# Reading a nanobody interface on a short-chain dehydrogenase

The surface that the binder covers is largely hydrophobic. It forms where the first residues of the target chain, one helix and one strand come together, with polar asparagines at the end of that strand. The target is a short-chain dehydrogenase from Flavobacteriaceae, possibly only one domain of it. The binder is a nanobody, numbered sequentially along the chain shown. Both the structures and the outcomes below are computed by a model that scores predicted interfaces; nothing here is measured.

Target sequence: MNFNNKVIWITGASSGIGKALVASLAKQNCQLIISSRRLTDLETVKNAQPNPENIACVPFDLADYNNMLPIVESAIGRFGTIDILINNGGIS

Starting design, the first reference: DVQLVESGGGLVNPGGSLRLSCAASGRTFSSAAMGWFRQAPGKEREFVVAILDNGITIDAVSLEGRFTISRDNAKNTVYLQINSLRPEDTAVYYCASSTTDDILGLAYEDEYDYWGQGTLVTVSS

A model of the two together, with the target as the first chain:
């Protein structure tokens, strides 16, 4: 299985299973959008990867789910598309 | 060893909503990943959404968030809520299960070991 040339959005990305998914996918030729509540936690995860230029941080608070359109537009704007959402952090 | 039976399909008007159910029998439902696929007339089967035993979901973003998967392990049942139905959503919807621990592979049908017979959803044009 590979995700070459895909743009993948991962929520809950700064710890646990989400962080492990980022590390696994960062080894592939794909682009990642990673989200959690705190930008600094996301930056730590991104900068630990071998190709951090392929990772964009889009922080947001899950309590703000009713105002998701600007967040989705910001995420799309990072790499122009989103092909897959891995929802570890609870977006609906 | 796992049998999957979909239900809840039918004829619906555009803009409507429908909830599909997939009843599983077998001993491993609570640990299985469950997925929904669909096949429109004349097209290849395509991935819709999947849910792992721990609640992580994997979604095809091209479906614009109109499809929501949930699971009820006490009833051995997985659900697909379909909102804002469009004529292009007309398809046979298939439930599938996998014992893989490869979260990233669940978007691909070859990772699923067991399949239901499908339920037809028709959205009038």
């Amino acid at each position: 299985m590979n995700f070459n040339n895909k743009v993948i959005w991962i929520t809950g990305a700064s710890s646990g299973i989400g962080k492990a998914l980022v590390a696994s996918l960062a080894k592939q030729n794909c682009q990642l959008i990673i989200s959690s509540r705190r930008l600094t936690d996301l930056e730590t995860v991104k900068n630990a990867q071998p190709n951090p230029e392929n990772i964009a941080c889009v922080p947001f608070d899950l309590a703000d789910y009713n105002n998701m359109l600007p967040i989705v537009e910001s995420a799309i704007g990072r790499f122009g598309t989103i092909d897959i959402l891995i929802n570890n952090g609870g977006i609906s | 060893d796992v049998q999957l039976v979909e239900s809840g399909g039918g004829l619906v008007n555009p803009g409507g909503s429908l909830r599909l159910s997939c009843a599983a029998s077998g001993r491993t439902f609570s640990s299985a990943a469950m997925g929904w696929f669909r096949q429109a007339p004349g097209k290849e089967r395509e991935f819709v959404v999947a849910i792992l035993d721990n609640g992580i979901t994997i979604d095809a973003v091209s479906l614009e968030g109109r499809f929501t998967i949930s699971r009820d392990n006490a009833k051995n049942t997985v659900y697909l809520q379909i909102n804002s139905l469009r004529p292009e959503d007309t398809a046979v919807y298939y439930c599938a299960s996998s014992t893989t621990d490869d979260i990233l592979g669940l978007a691909y049908e070859d990772e699923y070991d067991y399949w239901g017979q499908g339920t037809l959803v028709t959205v009038s044009s």

On the target, M1, N2 and F3 lie in the opening loop, I17, L21 and L25 on the helix, and I84 to N87 on the strand, with N88 just after it. In the starting model, the backbones of the binder's T57 and D59 (CDR2) hydrogen-bond to the backbones of N87 and L85. Nearby, I56 contacts I17 and N88. From CDR3, L104 sits against F3, L21 and L25, while Y108 reaches M1 and F3.

Each design below changes the current reference, and replaces it only if it scores higher.

## G55R/T57V/I103T/Y108R

G55 has no steady target contact, and T57 makes its backbone bond to N87. I103 packs against L21. Y108 covers M1 and F3 and hydrogen-bonds to the backbone of N2. What happens when all four change together?

Result: The design scores below the reference, which stays. The model gives no reliable placement for the new side chains. A likely factor is the loss of hydrophobic character at 103 and 108, but the four changes cannot be separated.

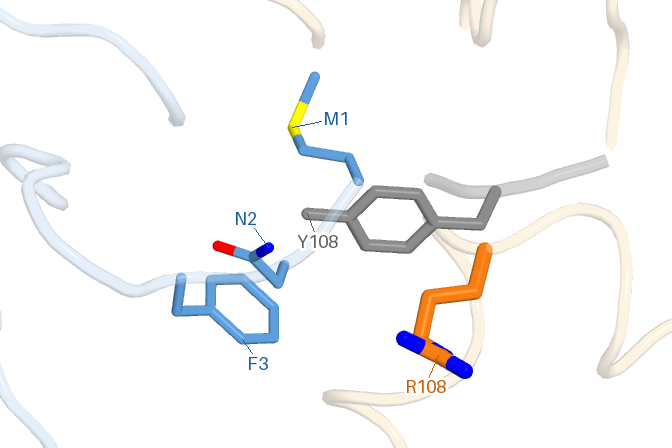
Close-up of Y108R, with the old side chain gray, the new one orange and target residues M1, N2 and F3 blue. Each close-up shows one of several predicted models, with close polar atoms joined by dashes; the text counts only contacts that most of the models share.

## I58R

I58, in CDR2, lightly touches the target's I84 and L85. Can a long, positively charged side chain take its place?

Result: Predicted affinity is much lower, and the reference is kept. No dependable pose comes out, so R58's contacts are unknown. With a single change, the effect belongs to this position: a charge probably sits poorly beside hydrophobic strand residues.

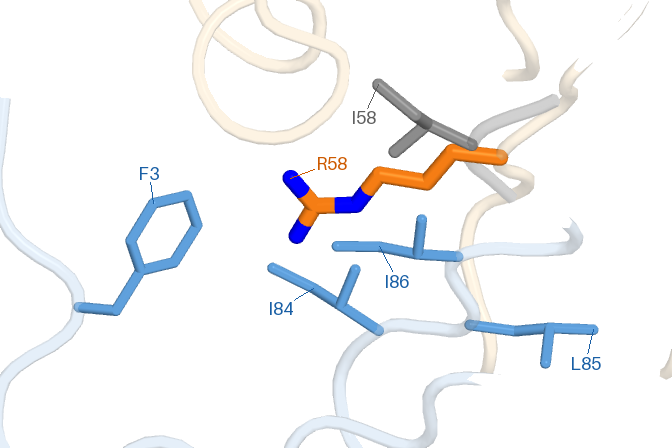
Close-up of I58R, laid onto the earlier design's pose, with target residues F3, I84, L85 and I86.

## I56N

I56, in CDR2, packs against I17 on the helix and N88 after the strand. How does a polar side chain of moderate size compare?

Result: I56N is predicted to strengthen binding by a large margin and becomes the reference. N56 hydrogen-bonds to N88 and to the backbone of G89, and still packs on N88. The binder also shifts: I58 now packs on F3 and I84, and L63 on I82, while V61 loses I82, I84 and L85. Polar N56 probably suits polar N88 better than isoleucine does, though the shift may contribute.

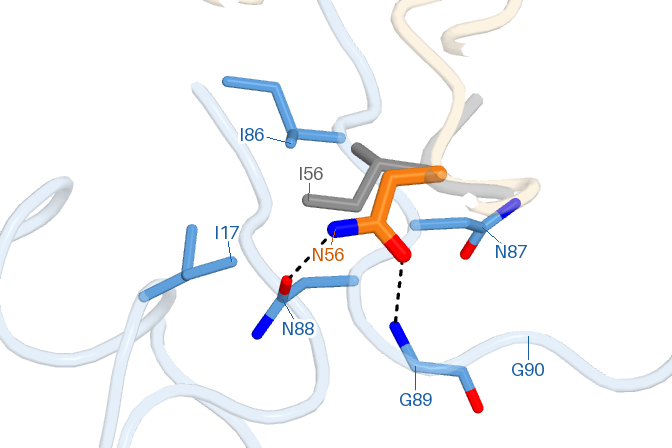
Close-up of I56N, with target residues I17, I86, N87, N88, G89 and G90.

## N56G/T57S/D59Y/L104H

N56 holds the hydrogen bonds just described. T57 and D59 bond through their backbones to N87 and L85, and L104 in CDR3 packs among F3, L21 and L25. Would the interface survive changes at all four?

Result: The combination is computed to be strongly unfavorable, so the reference is unchanged. The variant's pose cannot be trusted. Glycine has no side chain to replace N56's bonds, and histidine is more polar than the leucine it replaces; either could hurt, and the design does not say which matters more.

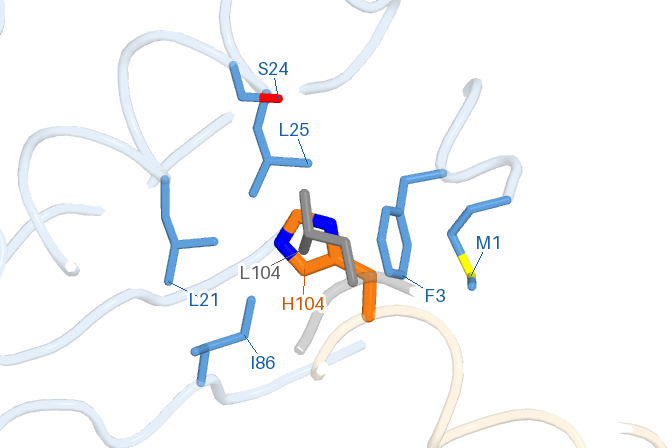
Close-up of L104H, with target residues M1, F3, L21, S24, L25 and I86.

## S31V/N56M/G105E/Y108F

S31 (CDR1) and G105 (CDR3) have no steady target contact. N56 bonds to N88 and the backbone of G89. Y108 packs on M1, N2 and F3 and hydrogen-bonds to the backbone of M1. Two of these changes, N56M and Y108F, give up polar groups: is that a fair trade?

Result: This design scores above the reference, and all four changes are carried forward. M56 packs on I17, L21, I86 and N88, and F108 keeps its packing on M1, N2 and F3. V31 and E105 still have no steady contact. Elsewhere, I58 loses F3, and A107 loses its backbone bond to M1 and its packing there. M56's wider hydrophobic contact may repay the lost bonds, but no single change can be credited.

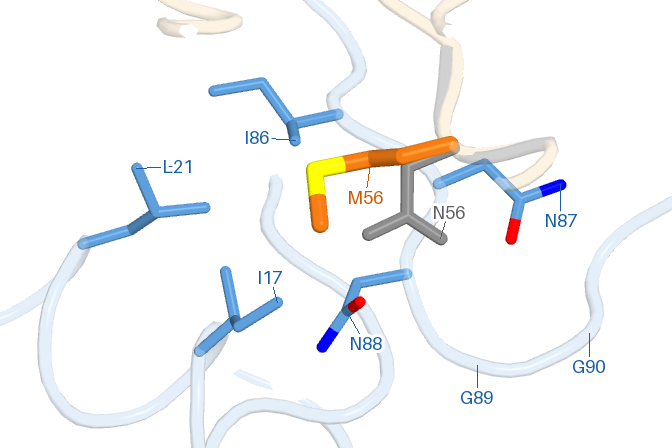
Close-up of N56M, with target residues I17, L21, I86, N87, N88, G89 and G90.

## I103T/L104G/E105N/A107S

All four positions lie in CDR3. I103 packs on L21 and I86, L104 on F3, L21 and L25, and A107 on F3; E105 has no steady contact. What if this stretch becomes smaller or more polar?

Result: The design falls far below the reference, which remains. No convincing placement is predicted. The loss of hydrophobic side chains at 103 and 104 is a plausible cause, with their shares unresolved.

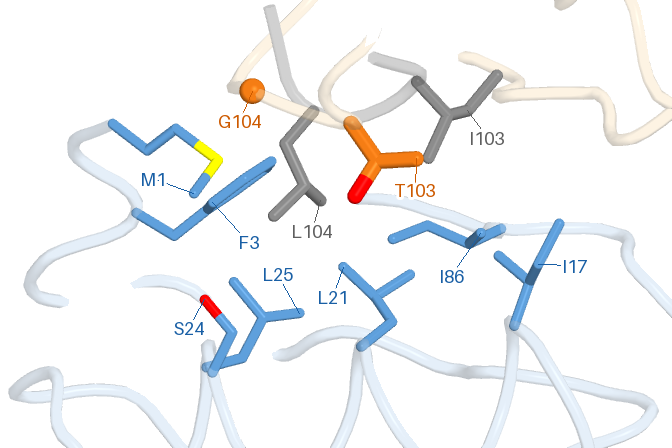
Close-up of L104G and I103T, with target residues M1, F3, I17, L21, S24, L25 and I86.

## D101N

D101, in CDR3, has no steady target contact. Does removing its negative charge matter?

Result: The score is about the same, and the reference stays. N101 makes no steady contact either, which fits the lack of any clear effect.

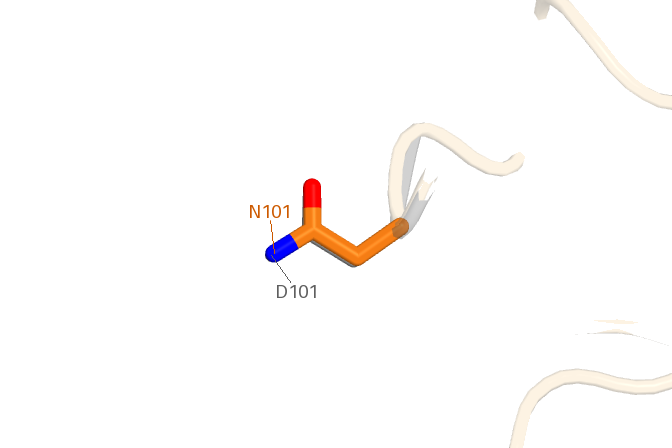
Close-up of D101N, with no target residue close enough to be drawn.

## N54Q/M56L/I103L/F108Q

N54 lightly touches I17. M56 packs on I17, L21, I86 and N88, I103 on L21 and I86, and F108 on M1, N2 and F3. Two changes swap one hydrophobic residue for another; two involve glutamine. How much of the contact remains?

Result: Predicted affinity is far lower, so the reference is retained. Q54 keeps the light touch on I17, but L56 holds only N88, L103 only I86, and Q108 makes only slight contact with M1. I58 gains F3, while A107 exchanges F3 for M1. The reduced hydrophobic contact probably costs binding, but the changes are not separated.

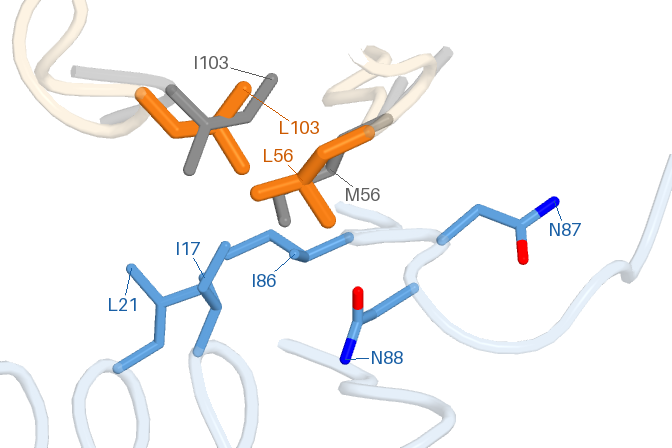
Close-up of M56L and I103L, with target residues I17, L21, I86, N87 and N88.

## M56L/D59L/L104G/F108W

M56 and F108 have the broad contacts described above, D59 bonds through its backbone to L85, and L104 packs on F3, L21 and L25. Can a larger aromatic at 108 offset a glycine at 104?

Result: This set is predicted to weaken binding greatly and is not adopted. Its pose is too uncertain to read. Glycine cannot supply leucine's hydrophobic contact, which may be part of the problem; whether tryptophan helps or harms is hidden by the other changes.

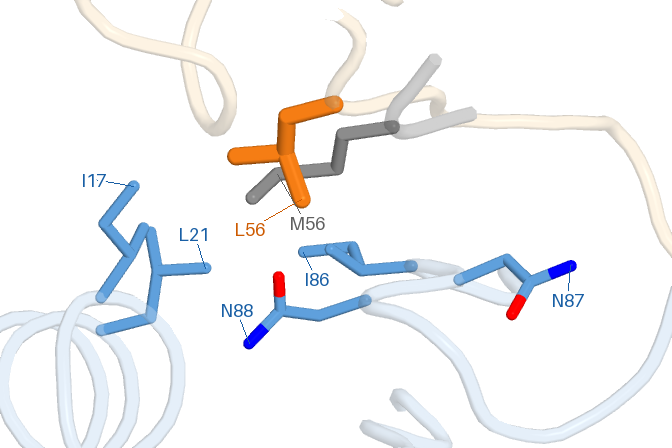
Close-up of M56L, with target residues I17, L21, I86, N87 and N88.

## T57Q/D59Y/I103Y/L104Y

T57 and D59 contribute backbone bonds to N87 and L85. I103 packs on L21 and I86, and L104 on F3, L21 and L25. Is there room for three tyrosines?

Result: The design scores well below the reference, which holds its place. The model does not settle on a credible pose. Tyrosine is larger and more polar than isoleucine or leucine, so crowding in CDR3 is a reasonable guess, though not an isolated one.

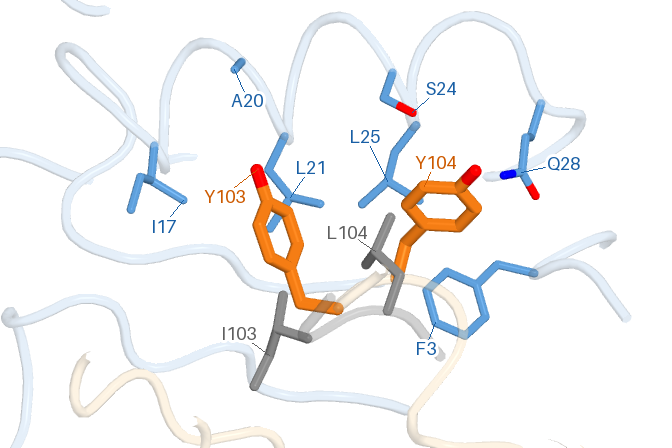
Close-up of L104Y and I103Y, with target residues F3, I17, A20, L21, S24, L25 and Q28.

## F108L

F108 packs on M1, N2 and F3. Leucine is also hydrophobic, but smaller and not aromatic. Is hydrophobic character enough here?

Result: F108L is computed to be unfavorable, by a plain margin, and the reference stands. L108 keeps M1 but loses N2 and F3, and A107 loses F3 as well. Since this is the only change, the result suggests that the size or aromaticity of phenylalanine matters at 108.

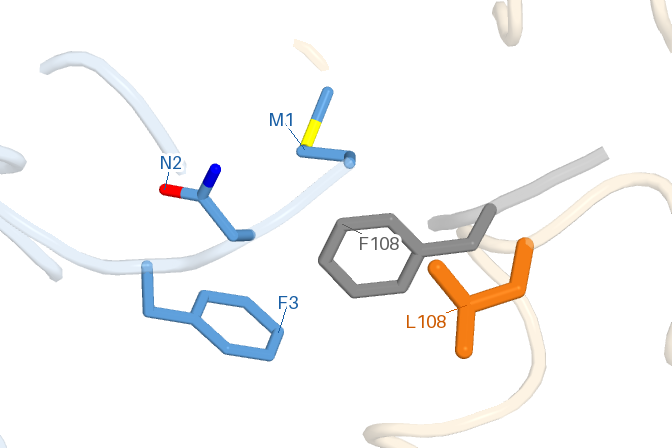
Close-up of F108L, with target residues M1, N2 and F3.

## I103F

I103 packs on L21 and I86. Phenylalanine keeps the hydrophobic character and adds bulk. Does the site accept it?

Result: Predicted affinity drops sharply, and I103 is kept. There is no reliable pose to show where F103 goes. The larger aromatic ring may simply not fit.

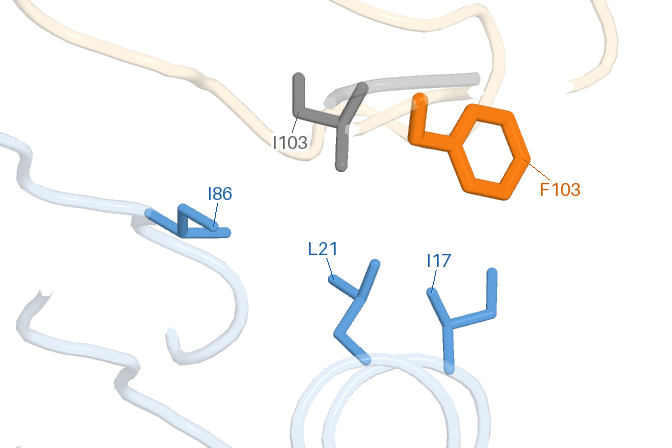
Close-up of I103F, with target residues I17, L21 and I86.

## I58T/D59L/L104R/F108W

I58 packs on I84 and I86, D59 bonds through its backbone to L85, L104 packs on F3, L21 and L25, and F108 on M1, N2 and F3. What do a smaller polar residue, a charge and a larger ring do together?

Result: The combination is predicted to weaken binding severely, leaving the reference in place. Its contacts cannot be read with confidence. A positive charge at 104, where leucine meets hydrophobic residues, is one likely burden among several possible ones.

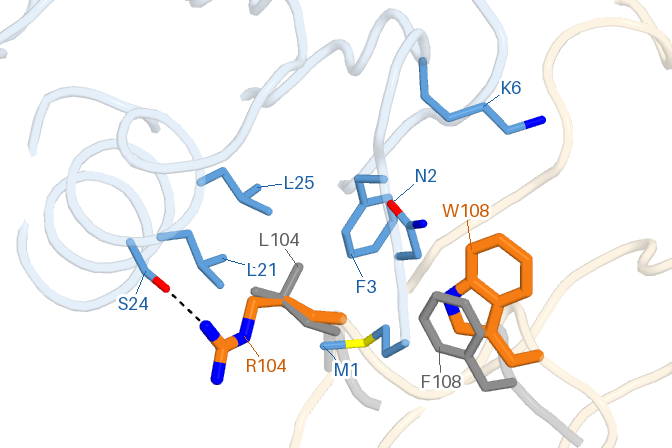
Close-up of L104R and F108W, with target residues M1, N2, F3, K6, L21, S24 and L25.

## I103L

I103 again, packing on L21 and I86. Leucine has the same number of carbons, arranged differently. Is the swap neutral?

Result: It is not: the design scores far below the reference, which is unchanged. L103 keeps I86 but loses L21. L104 gains M1, and M56 loses I86. Hydrophobicity and size barely differ, so side-chain shape is the likelier issue, though these contacts only partly explain so large a drop.

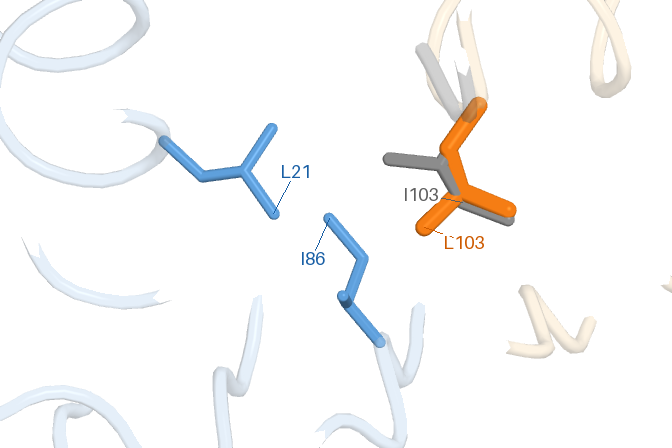
Close-up of I103L, with target residues L21 and I86.

## N54F/M56F/T57G/I103F

N54 lightly touches I17, M56 packs on I17, L21, I86 and N88, T57 bonds through its backbone to N87, and I103 packs on L21 and I86. Could three phenylalanines make a better hydrophobic surface?

Result: The set is computed to be highly unfavorable and is set aside. No trustworthy pose results. I103F already does badly alone, so bulk at 103 probably contributes; the effects of the other three remain unknown.

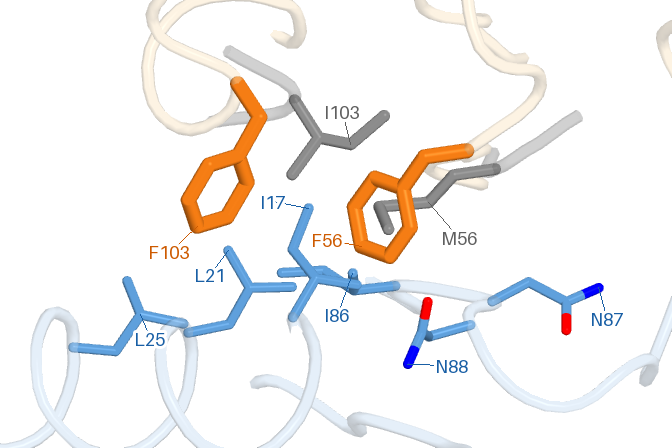
Close-up of M56F and I103F, with target residues I17, L21, L25, I86, N87 and N88.

## M56R/I58T/D59E/A107H

M56 packs on I17, L21, I86 and N88, I58 on I84 and I86, and A107 on F3, while D59 has its backbone bond to L85. Can new polar contacts pay for lost hydrophobic ones?

Result: Predicted affinity is much lower, and the reference remains. R56 hydrogen-bonds to N88 and packs on I17 and N88, but loses L21 and I86. T58 hydrogen-bonds to the backbone of L85 and packs on I86, E59 keeps the backbone bond and packs on L85, and H107 packs on F3 and I84. The added polar contacts apparently do not compensate, though the set has no single culprit.

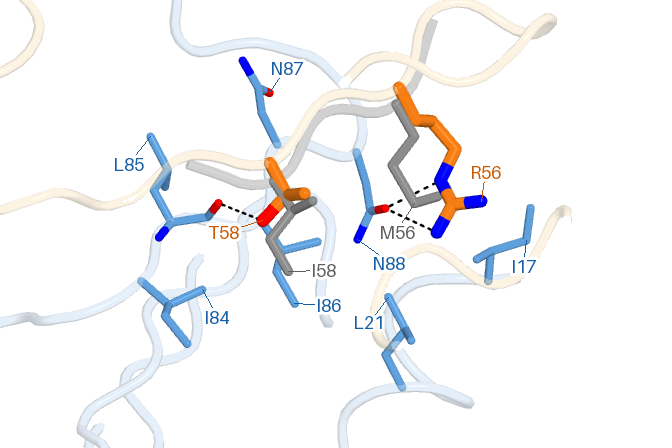
Close-up of M56R and I58T, with target residues I17, L21, I84, L85, I86, N87 and N88.

## L52N/N54D/D110E/E111G

L52 (CDR2), D110 and E111 (both CDR3) have no steady target contact, and N54 only brushes I17. Can changes around the main contacts shift the prediction?

Result: The design scores above the reference, and all four changes are carried forward. E110 now packs on M1. N52, D54 and G111 have no steady contact, and I103 loses I86 while keeping L21. Glutamate is longer than aspartate, which may help it reach M1, but the contacts do not fully explain the gain or assign it to one change.

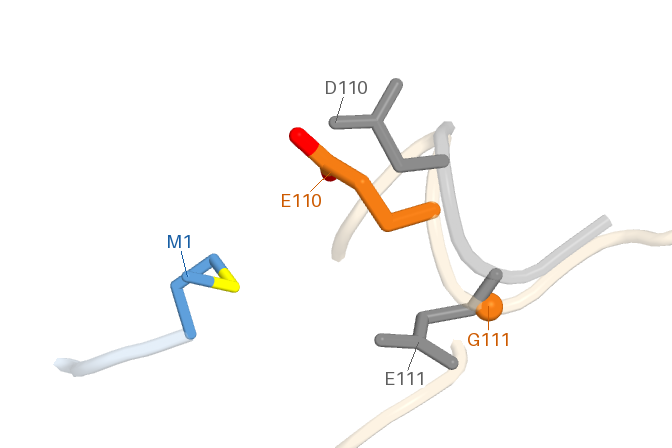
Close-up of D110E and E111G, with target residue M1.

## D102N

D102, in CDR3, has no steady target contact. Does losing its charge change anything?

Result: There is no clear difference in score, and the reference is kept. N102 also lacks a steady contact, in line with that outcome.

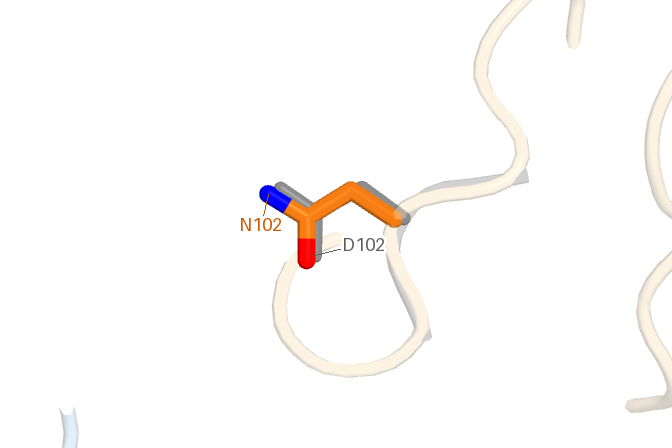
Close-up of D102N, with no target residue close enough to be drawn.

## I58T/D59N/I103G/A107F

I58 packs on F3, I84 and I86, D59 bonds through its backbone to L85, I103 packs on L21, and A107 on F3. Can a large ring at 107 make up for smaller side chains at 58 and 103?

Result: The design is predicted to bind far more weakly, and the reference stays. The variant has no dependable pose. Less hydrophobic contact from 58 and 103 is a plausible reason, but the changes are not isolated.

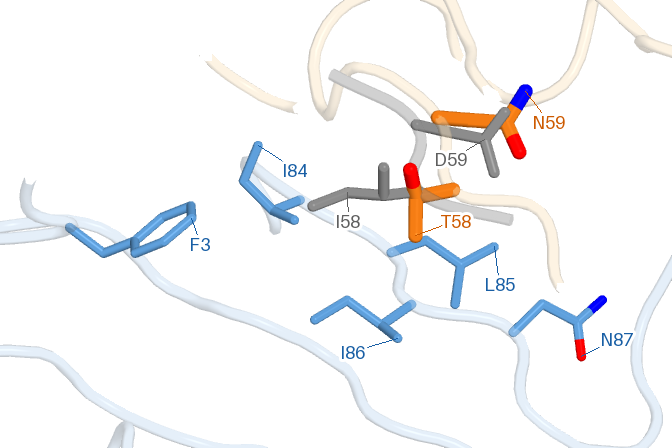
Close-up of I58T and D59N, laid onto the earlier design's pose, with target residues F3, I84, L85, I86 and N87.

## The best design

The overall best is the design that introduced L52N/N54D/D110E/E111G, which also carries S31V, I56M, G105E and Y108F relative to the start. It scores far above the starting design, and its predicted interface is confident.

Best design sequence: DVQLVESGGGLVNPGGSLRLSCAASGRTFSVAAMGWFRQAPGKEREFVVAINDDGMTIDAVSLEGRFTISRDNAKNTVYLQINSLRPEDTAVYYCASSTTDDILELAFEEGYDYWGQGTLVTVSS

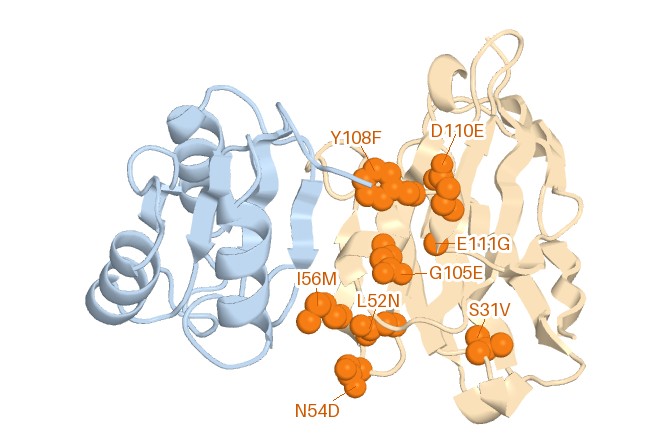
The whole final complex, target pale blue and binder pale orange, with the side chains that differ from the start as orange spheres.

## What this target wants from a binder

The predictions favor a hydrophobic CDR3 core. I103 is the most exacting position: leucine and phenylalanine each fail alone, and the contact with L21 is the one that persists in the best design. At 104, leucine meets F3, L21 and L25; glycine, histidine, tyrosine and arginine appear only in losing combinations, so its importance is likely but not isolated. Position 108 favors phenylalanine over leucine against M1, N2 and F3, while tryptophan remains unresolved.

In CDR2, isoleucine at 58 suits the hydrophobic strand, and arginine there is clearly unfavorable in the starting design. At 56, asparagine beats isoleucine on its own; methionine then arrives in a better combination, so its own share is uncertain. T57 and D59 are worth keeping for their backbone bonds to N87 and L85, although their replacements were tried only in groups.

Away from the main contacts, D101 and D102 tolerate asparagine, and glutamate at 110 may add a useful contact with M1. What the predictions advise against is charge at 58, extra bulk at 103, and trading the hydrophobic contacts of CDR3 for smaller or polar side chains.